The target was the peptidoglycan binding domain-containing protein from Pseudomonas.

Target sequence: MQFRKHHQILIAFSVLLLTACDTKKDQIYQFARCVMATETVAGGSPGEVGIKTGQAVAQYQKDHGLDMNYEEIKGLAEKARLEITGSPELPAPAQVDRAKKIMISDQCKNASS

Starting minibinder sequence: DEALDRFIRRLARRYGIEGADESDVDAVTEYVKRRLAEAAKARPVSEFSDDVLTRFIQQSMGDYYFEVARAQE

All structures and binding outcomes described here were predicted by computer, and none was measured.

## Variant 1: F66→H

The F66→H variant was predicted to bind the target far less avidly than the running best, at this point the starting design. In the binder's third helix, F66 had rested against target residues A32, M36, G50, T53, G54, L76 and A77. With histidine, the binder could not be placed reliably on the target. Glycines and alanines leave room for a large nonpolar ring, and the smaller, more polar imidazole probably suited that surface poorly. F66 was retained.

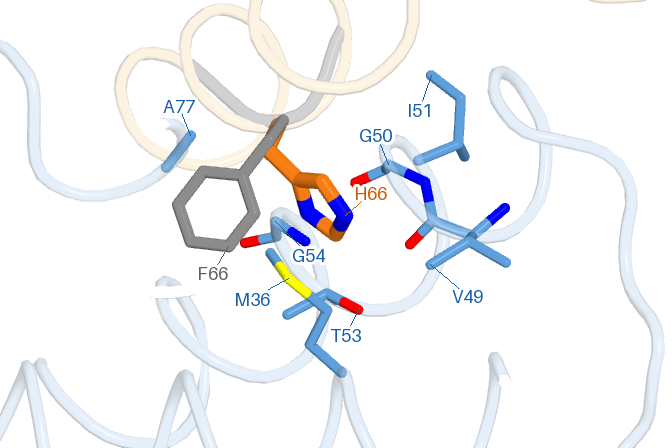
F66→H laid onto the earlier design's pose, with the old side chain in gray, the new one in orange, and target residues including M36, G50, T53, G54 and A77 in blue. Here and below, any dashes link polar atoms that lie close in one sampled model; the text follows the consensus of the predictions, so the two can differ.

## Variant 2: F56→L

The F56→L variant was essentially no different from the running best in predicted binding. Leucine lay against the target's loop residue P88, just as phenylalanine had, which suggested that this contact did not require an aromatic ring. The edit was not carried forward.

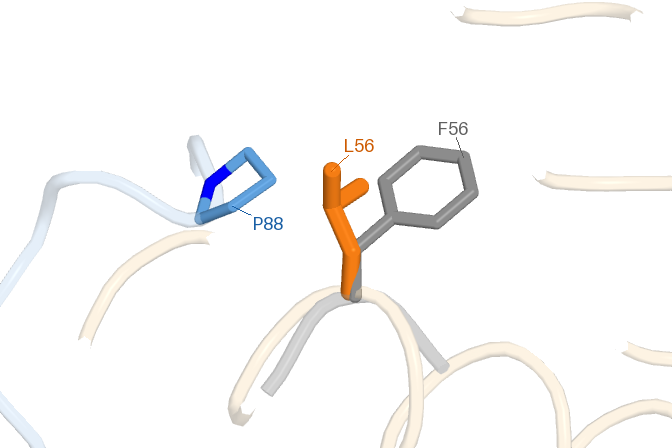
F56→L beside target residue P88.

## Variant 3: I17→P/E73→N

As modelled, the I17→P/E73→N variant engaged the target more strongly than the running best did. In the binder's loop after the first helix, proline took over isoleucine's contact with target I51. At the C-terminus, asparagine preserved the backbone hydrogen bond to target K62. Elsewhere, binder F66 gained contact with target V57, while binder E67 lost its hold on target A77.

Proline may have stiffened the loop, or removing a negative charge may have helped, but neither edit was tested alone. Both were carried forward.

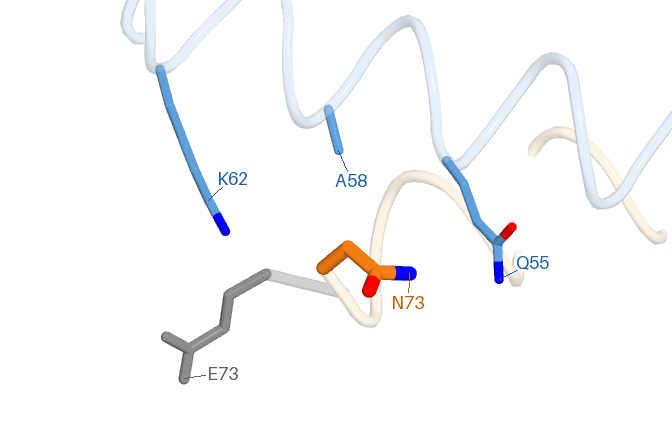
E73→N with target residues Q55, A58 and K62.

## Variant 4: F66→P

The F66→P variant was expected to bind far less avidly than the running best. The phenylalanine ring had covered target G50, T53, G54, V57 and A77, and no dependable arrangement of the complex emerged without it. Proline could hardly span that patch. It also lacks the amide hydrogen needed within a helix, so it may have distorted the binder's backbone as well. The edit was dropped.

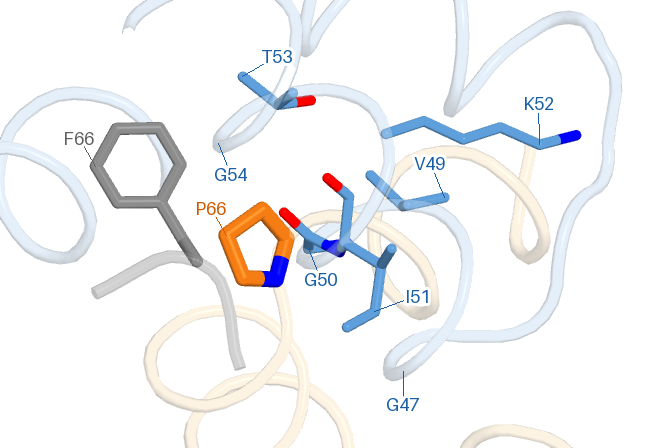
F66→P laid onto the earlier design's pose, near target residues including G50, T53 and G54.

## Variant 5: R35→K/F66→A

The R35→K/F66→A variant was computed to be a far weaker binder than the running best. Binder R35, in the second helix, had formed a salt bridge with target E78 while lying near the like-charged target R81. The variant's position on the target was too uncertain to assign new contacts. Lysine preserved the charge, whereas alanine removed the whole F66 ring. Given the other replacements of F66, the missing ring was the likelier cause, although the lysine could not be excluded. Neither edit was kept.

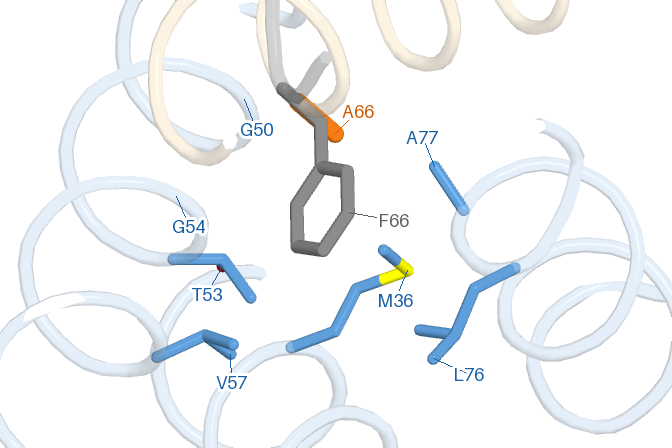
F66→A laid onto the earlier design's pose, among target residues including G50, T53, G54, V57 and A77.

## Variant 6: A69→V

In the prediction, the A69→V variant engaged the target less strongly than the running best did. Late in the binder's third helix, A69 had sat against target I51 and G54. Valine kept both contacts and reached target Q55, but binder Y65 lost target G47, and binder Y15 shifted its packing from target P46 to S45. The branched side chain may have crowded a close approach between helices, and valine is also less suited to a helix than alanine. A69 stayed.

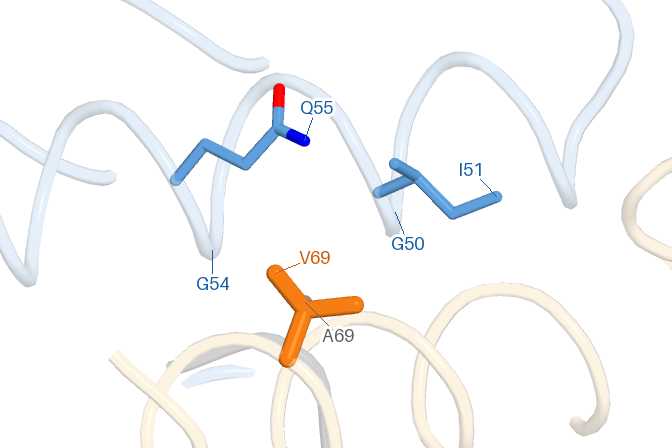
A69→V against target residues G50, I51, G54 and Q55.

## Variant 7: Q58→F/R70→K

The Q58→F/R70→K variant was predicted to bind far less avidly than the running best. Binder Q58 had touched target P46, while binder R70, farther along the third helix, had lain across target G54, V57, A58 and I73. The variant yielded no trustworthy bound structure. A bulky ring at one site or a shorter basic side chain at the other could have disturbed the fit, and the two effects could not be separated. Both edits were discarded.

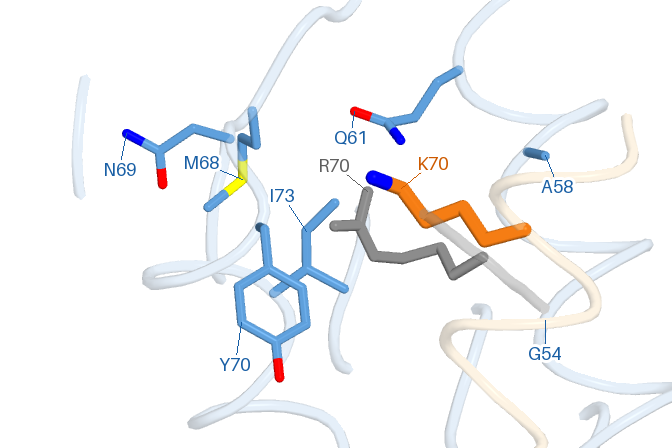
R70→K with target residues including G54, A58, Y70 and I73.

## Variant 8: V52→H

In computed binding, the V52→H variant was much the same as the running best. Early in the binder's third helix, histidine met target P88 and E89 as valine had. This loop apparently tolerated a larger, more polar neighbour that still covered it, but there was no clear gain, and V52 was retained.

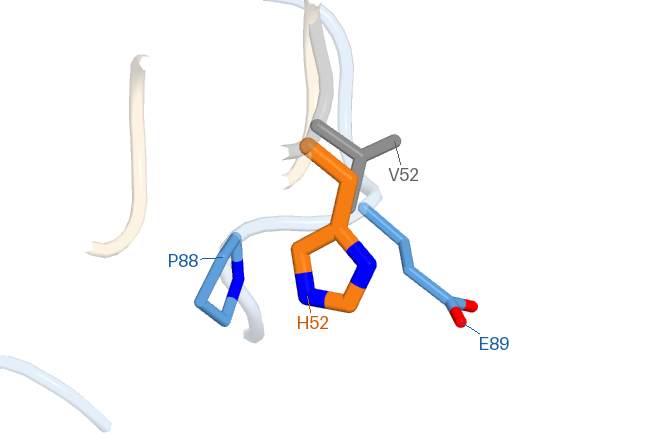
V52→H beside target residues P88 and E89.

## Variant 9: Q58→M

The modelled Q58→M variant engaged the target about as strongly as the running best did. Methionine, flexible and close to glutamine in size, maintained the contact with target P46. Binder E67 regained target A77, while binder Y15 lost its contact with target P46 and its backbone hydrogen bond to target G47, which binder Y65 also ceased to touch. These shifts had little net effect, and Q58 was kept.

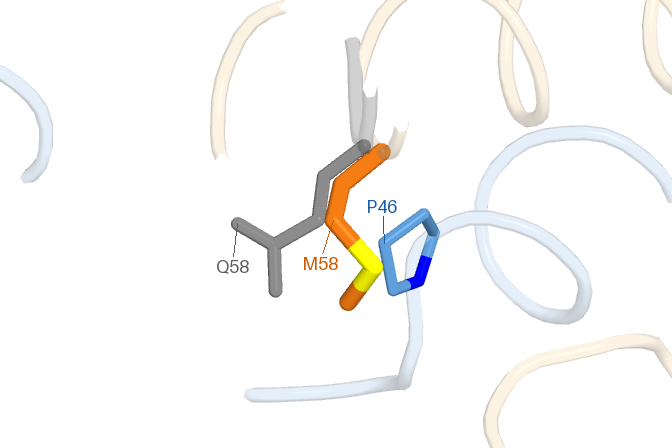
Q58→M beside target residue P46.

## Variant 10: R70→L

The R70→L variant was expected to bind more avidly than the running best. Arginine had served as a packing residue against target G54, V57, A58 and I73, with no salt bridge for its charge. Leucine kept target A58 and I73, gave up the other two, and added target Y70. Nearby, binder E67 gained a backbone hydrogen bond to target Y70 and a salt bridge with target K74.

A compact hydrophobic side chain probably matched this largely nonpolar patch better, because partly burying an unpaired charge is costly. The edit was carried forward.

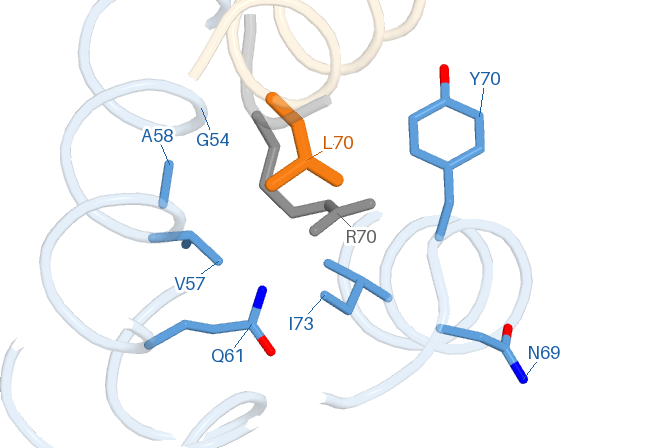
R70→L among target residues including G54, V57, A58, Y70 and I73.

## Variant 11: G16→T/Q58→V

The G16→T/Q58→V variant was a far weaker predicted binder than the running best. Binder G16 had only grazed target S45 and G47, and threonine made no lasting contact. Valine at binder position 58 still touched target P46. However, binder Y15 lost its backbone hydrogen bonds to target S45 and G47.

Glycine permits loop conformations that threonine adopts with difficulty, and valine tends to destabilize a helix, so either edit could have been responsible. Neither was kept.

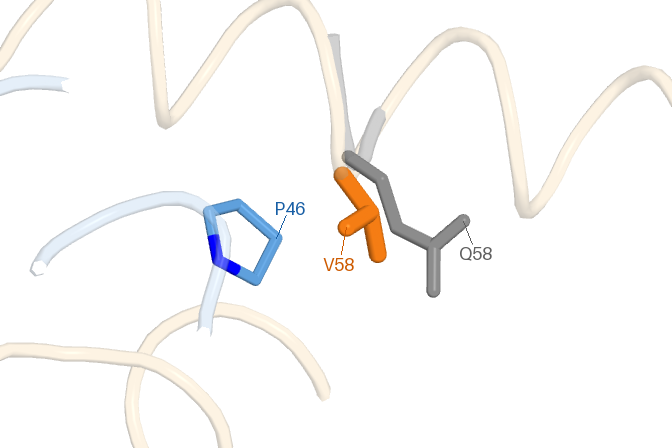
Q58→V beside target residue P46.

## Variant 12: Y15→W/D63→M

As computed, the Y15→W/D63→M variant engaged the target less strongly than the running best did. In the binder's first helix, tryptophan reproduced tyrosine's contact with target P46 and its backbone hydrogen bonds to target S45 and G47. In the third helix, methionine lay against target A77, E78 and R81. This removed aspartate's like-charge encounter with E78, but also its salt bridge with R81.

The lost ion pair may have outweighed the added packing, though the paired edits left this unproven. Both were dropped.

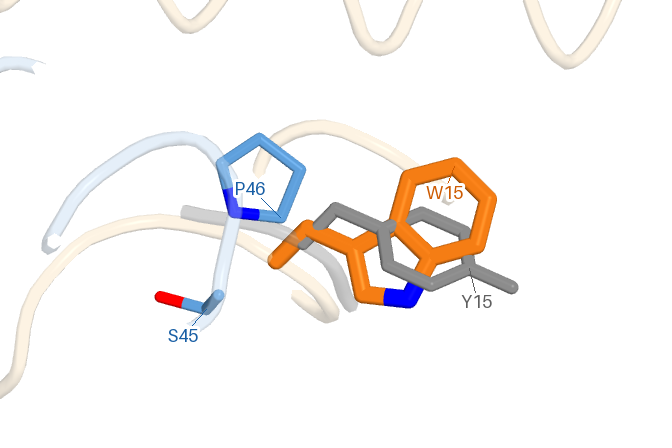
Y15→W with target residues S45 and P46.

## Variant 13: Q58→W

The Q58→W variant was predicted to bind less avidly than the running best. For all its bulk, tryptophan reached only target P46, as glutamine had. Binder Y15 lost its contact with that proline and its hydrogen bond to target G47, but the same losses had accompanied methionine without penalty, so they did not explain the result. Possibly a large, rigid ring was harder to accommodate than a flexible chain. Q58 remained.

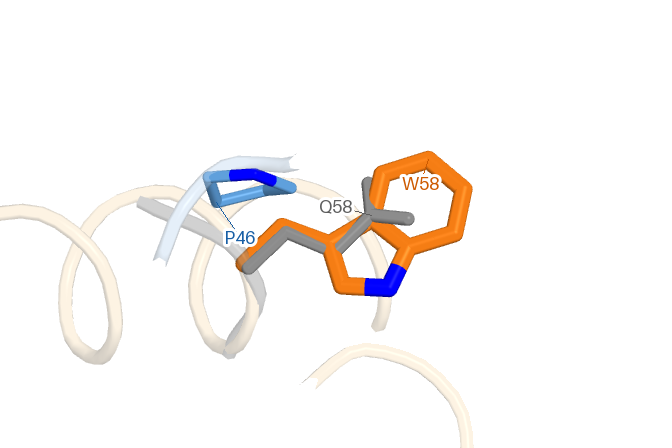
Q58→W beside target residue P46.

## Variant 14: R55→H

The R55→H variant was modelled as a stronger binder than the running best. From the binder's third helix, arginine had hydrogen-bonded to the backbone of target P88 and L90 and leaned against both residues. Histidine retained both bonds and the packing against P88, so the contacts offered no clear reason for the gain. A shorter side chain may have made the same bonds while giving up less conformational freedom. The edit was carried forward.

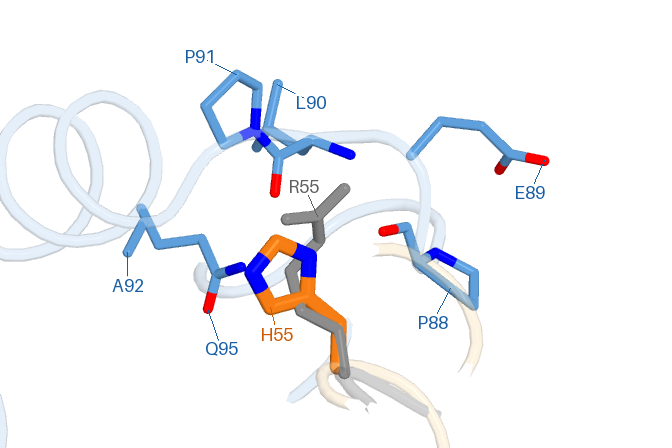
R55→H with target residues including P88, E89, L90 and P91.

## Variant 15: A40→G

In the prediction, the A40→G variant engaged the target about as strongly as the running best did. Neither residue made a persistent target contact from this position in the binder's second helix. Glycine generally makes a helix less stable, but no cost was evident here. The edit was not adopted.

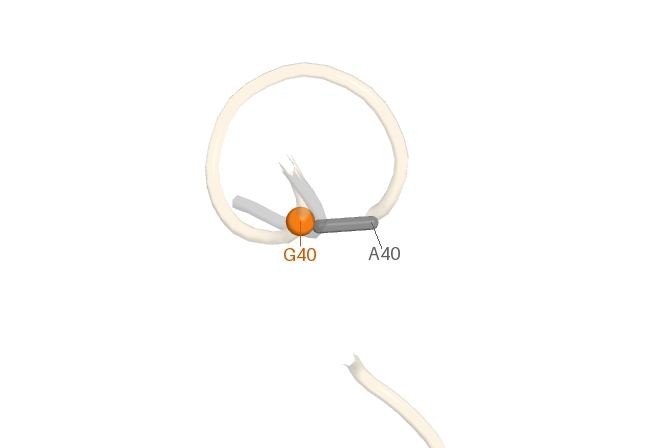
A40→G, with no target residue close enough to be drawn.

## Variant 16: V52→N

The V52→N variant was expected to bind far less avidly than the running best. Valine had covered target P88 and E89, whereas asparagine scarcely reached P88. Binder H55 and F56 also lost their packing against that proline, and H55 gave up its hydrogen bond to the P88 backbone while gaining contact with target E89.

Since histidine had been tolerated at position 52, polarity alone was an unlikely explanation. Asparagine probably offered too little packing surface to hold the loop against its neighbours. V52 was retained.

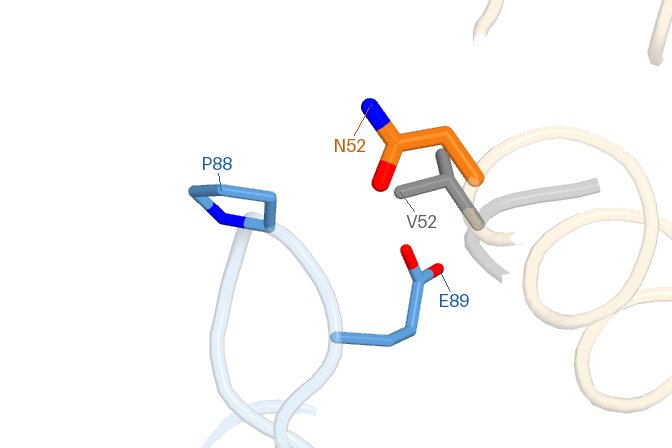
V52→N with target residues P88 and E89.

## Variant 17: G62→I

The G62→I variant was computed to be a stronger binder than the running best. In the middle of the binder's third helix, glycine had only brushed target P46 and G50. Isoleucine reached target M36, P46, V49 and R81, and binder Q59 gained contact with target P88 and a hydrogen bond to target Q95.

The new side chain appeared to fill a vacant, mostly hydrophobic space, and replacing glycine may also have steadied the helix. The edit was carried forward.

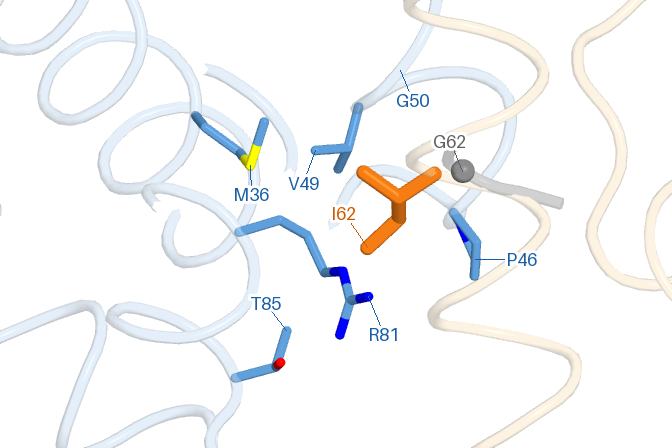
G62→I among target residues M36, P46, V49, G50, R81 and T85.

## Variant 18: Q59→M/I62→Y

The modelled Q59→M/I62→Y variant engaged the target far less strongly than the running best did. Binder Q59 had hydrogen-bonded to target R81, Q95 and the backbone of G86. Methionine still touched target R81 and T85 but made none of these bonds, and binder H55 lost its own to the backbone of target P88 and L90. Tyrosine met the same target residues as isoleucine had.

Loss of the polar network was a plausible cause, although crowding by tyrosine could also have contributed. Neither edit was kept.

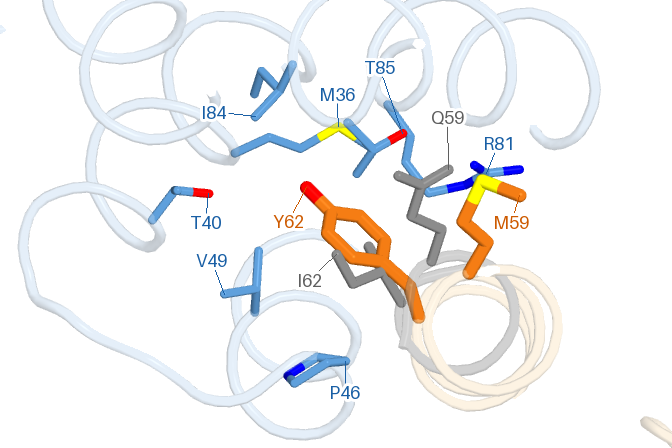
Q59→M/I62→Y with target residues including M36, P46, V49, R81 and T85.

## The resulting design

The best design overall was variant 17, which carried I17→P/R55→H/G62→I/R70→L/E73→N. It was predicted to bind far better than the starting design, and its interface was modelled with confidence.

Final sequence: DEALDRFIRRLARRYGPEGADESDVDAVTEYVKRRLAEAAKARPVSEFSDDVLTHFIQQSMIDYYFEVALAQN

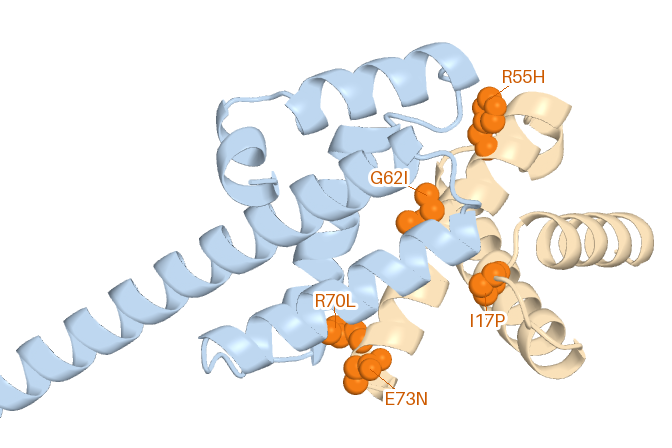
The whole final complex, with the target in pale blue, the binder in pale orange, and side chains that differ from the start as orange spheres.

The predictions favored a binder whose third helix presented nonpolar side chains sized to the target's helical face. Binder F66 covered the patch around target G50, G54 and A77, and every variant lacking it fared far worse. On either side, isoleucine was preferred to glycine at binder position 62, against target M36 and V49, and leucine to arginine at position 70, against target Y70 and I73. Position 69 did better with a small alanine than with valine.

At the target loop around P88, the favored arrangement combined packing with hydrogen bonds. Valine or histidine served at binder position 52 and phenylalanine or leucine at 56, while binder H55 and Q59 bonded to the loop's backbone. The best design also held salt bridges from binder R35, R43, D63 and E67 to target E78, E89, R81 and K74, respectively, and backbone hydrogen bonds from binder Y15 and G16 to the target's S45–G47 segment.

The predictions argued against asparagine at binder position 52 and tryptophan at 58, where flexible glutamine or methionine sufficed. Replacements of binder G16, Q59 and D63 also fared poorly, but each came with a second edit, so the case for preserving them was less certain.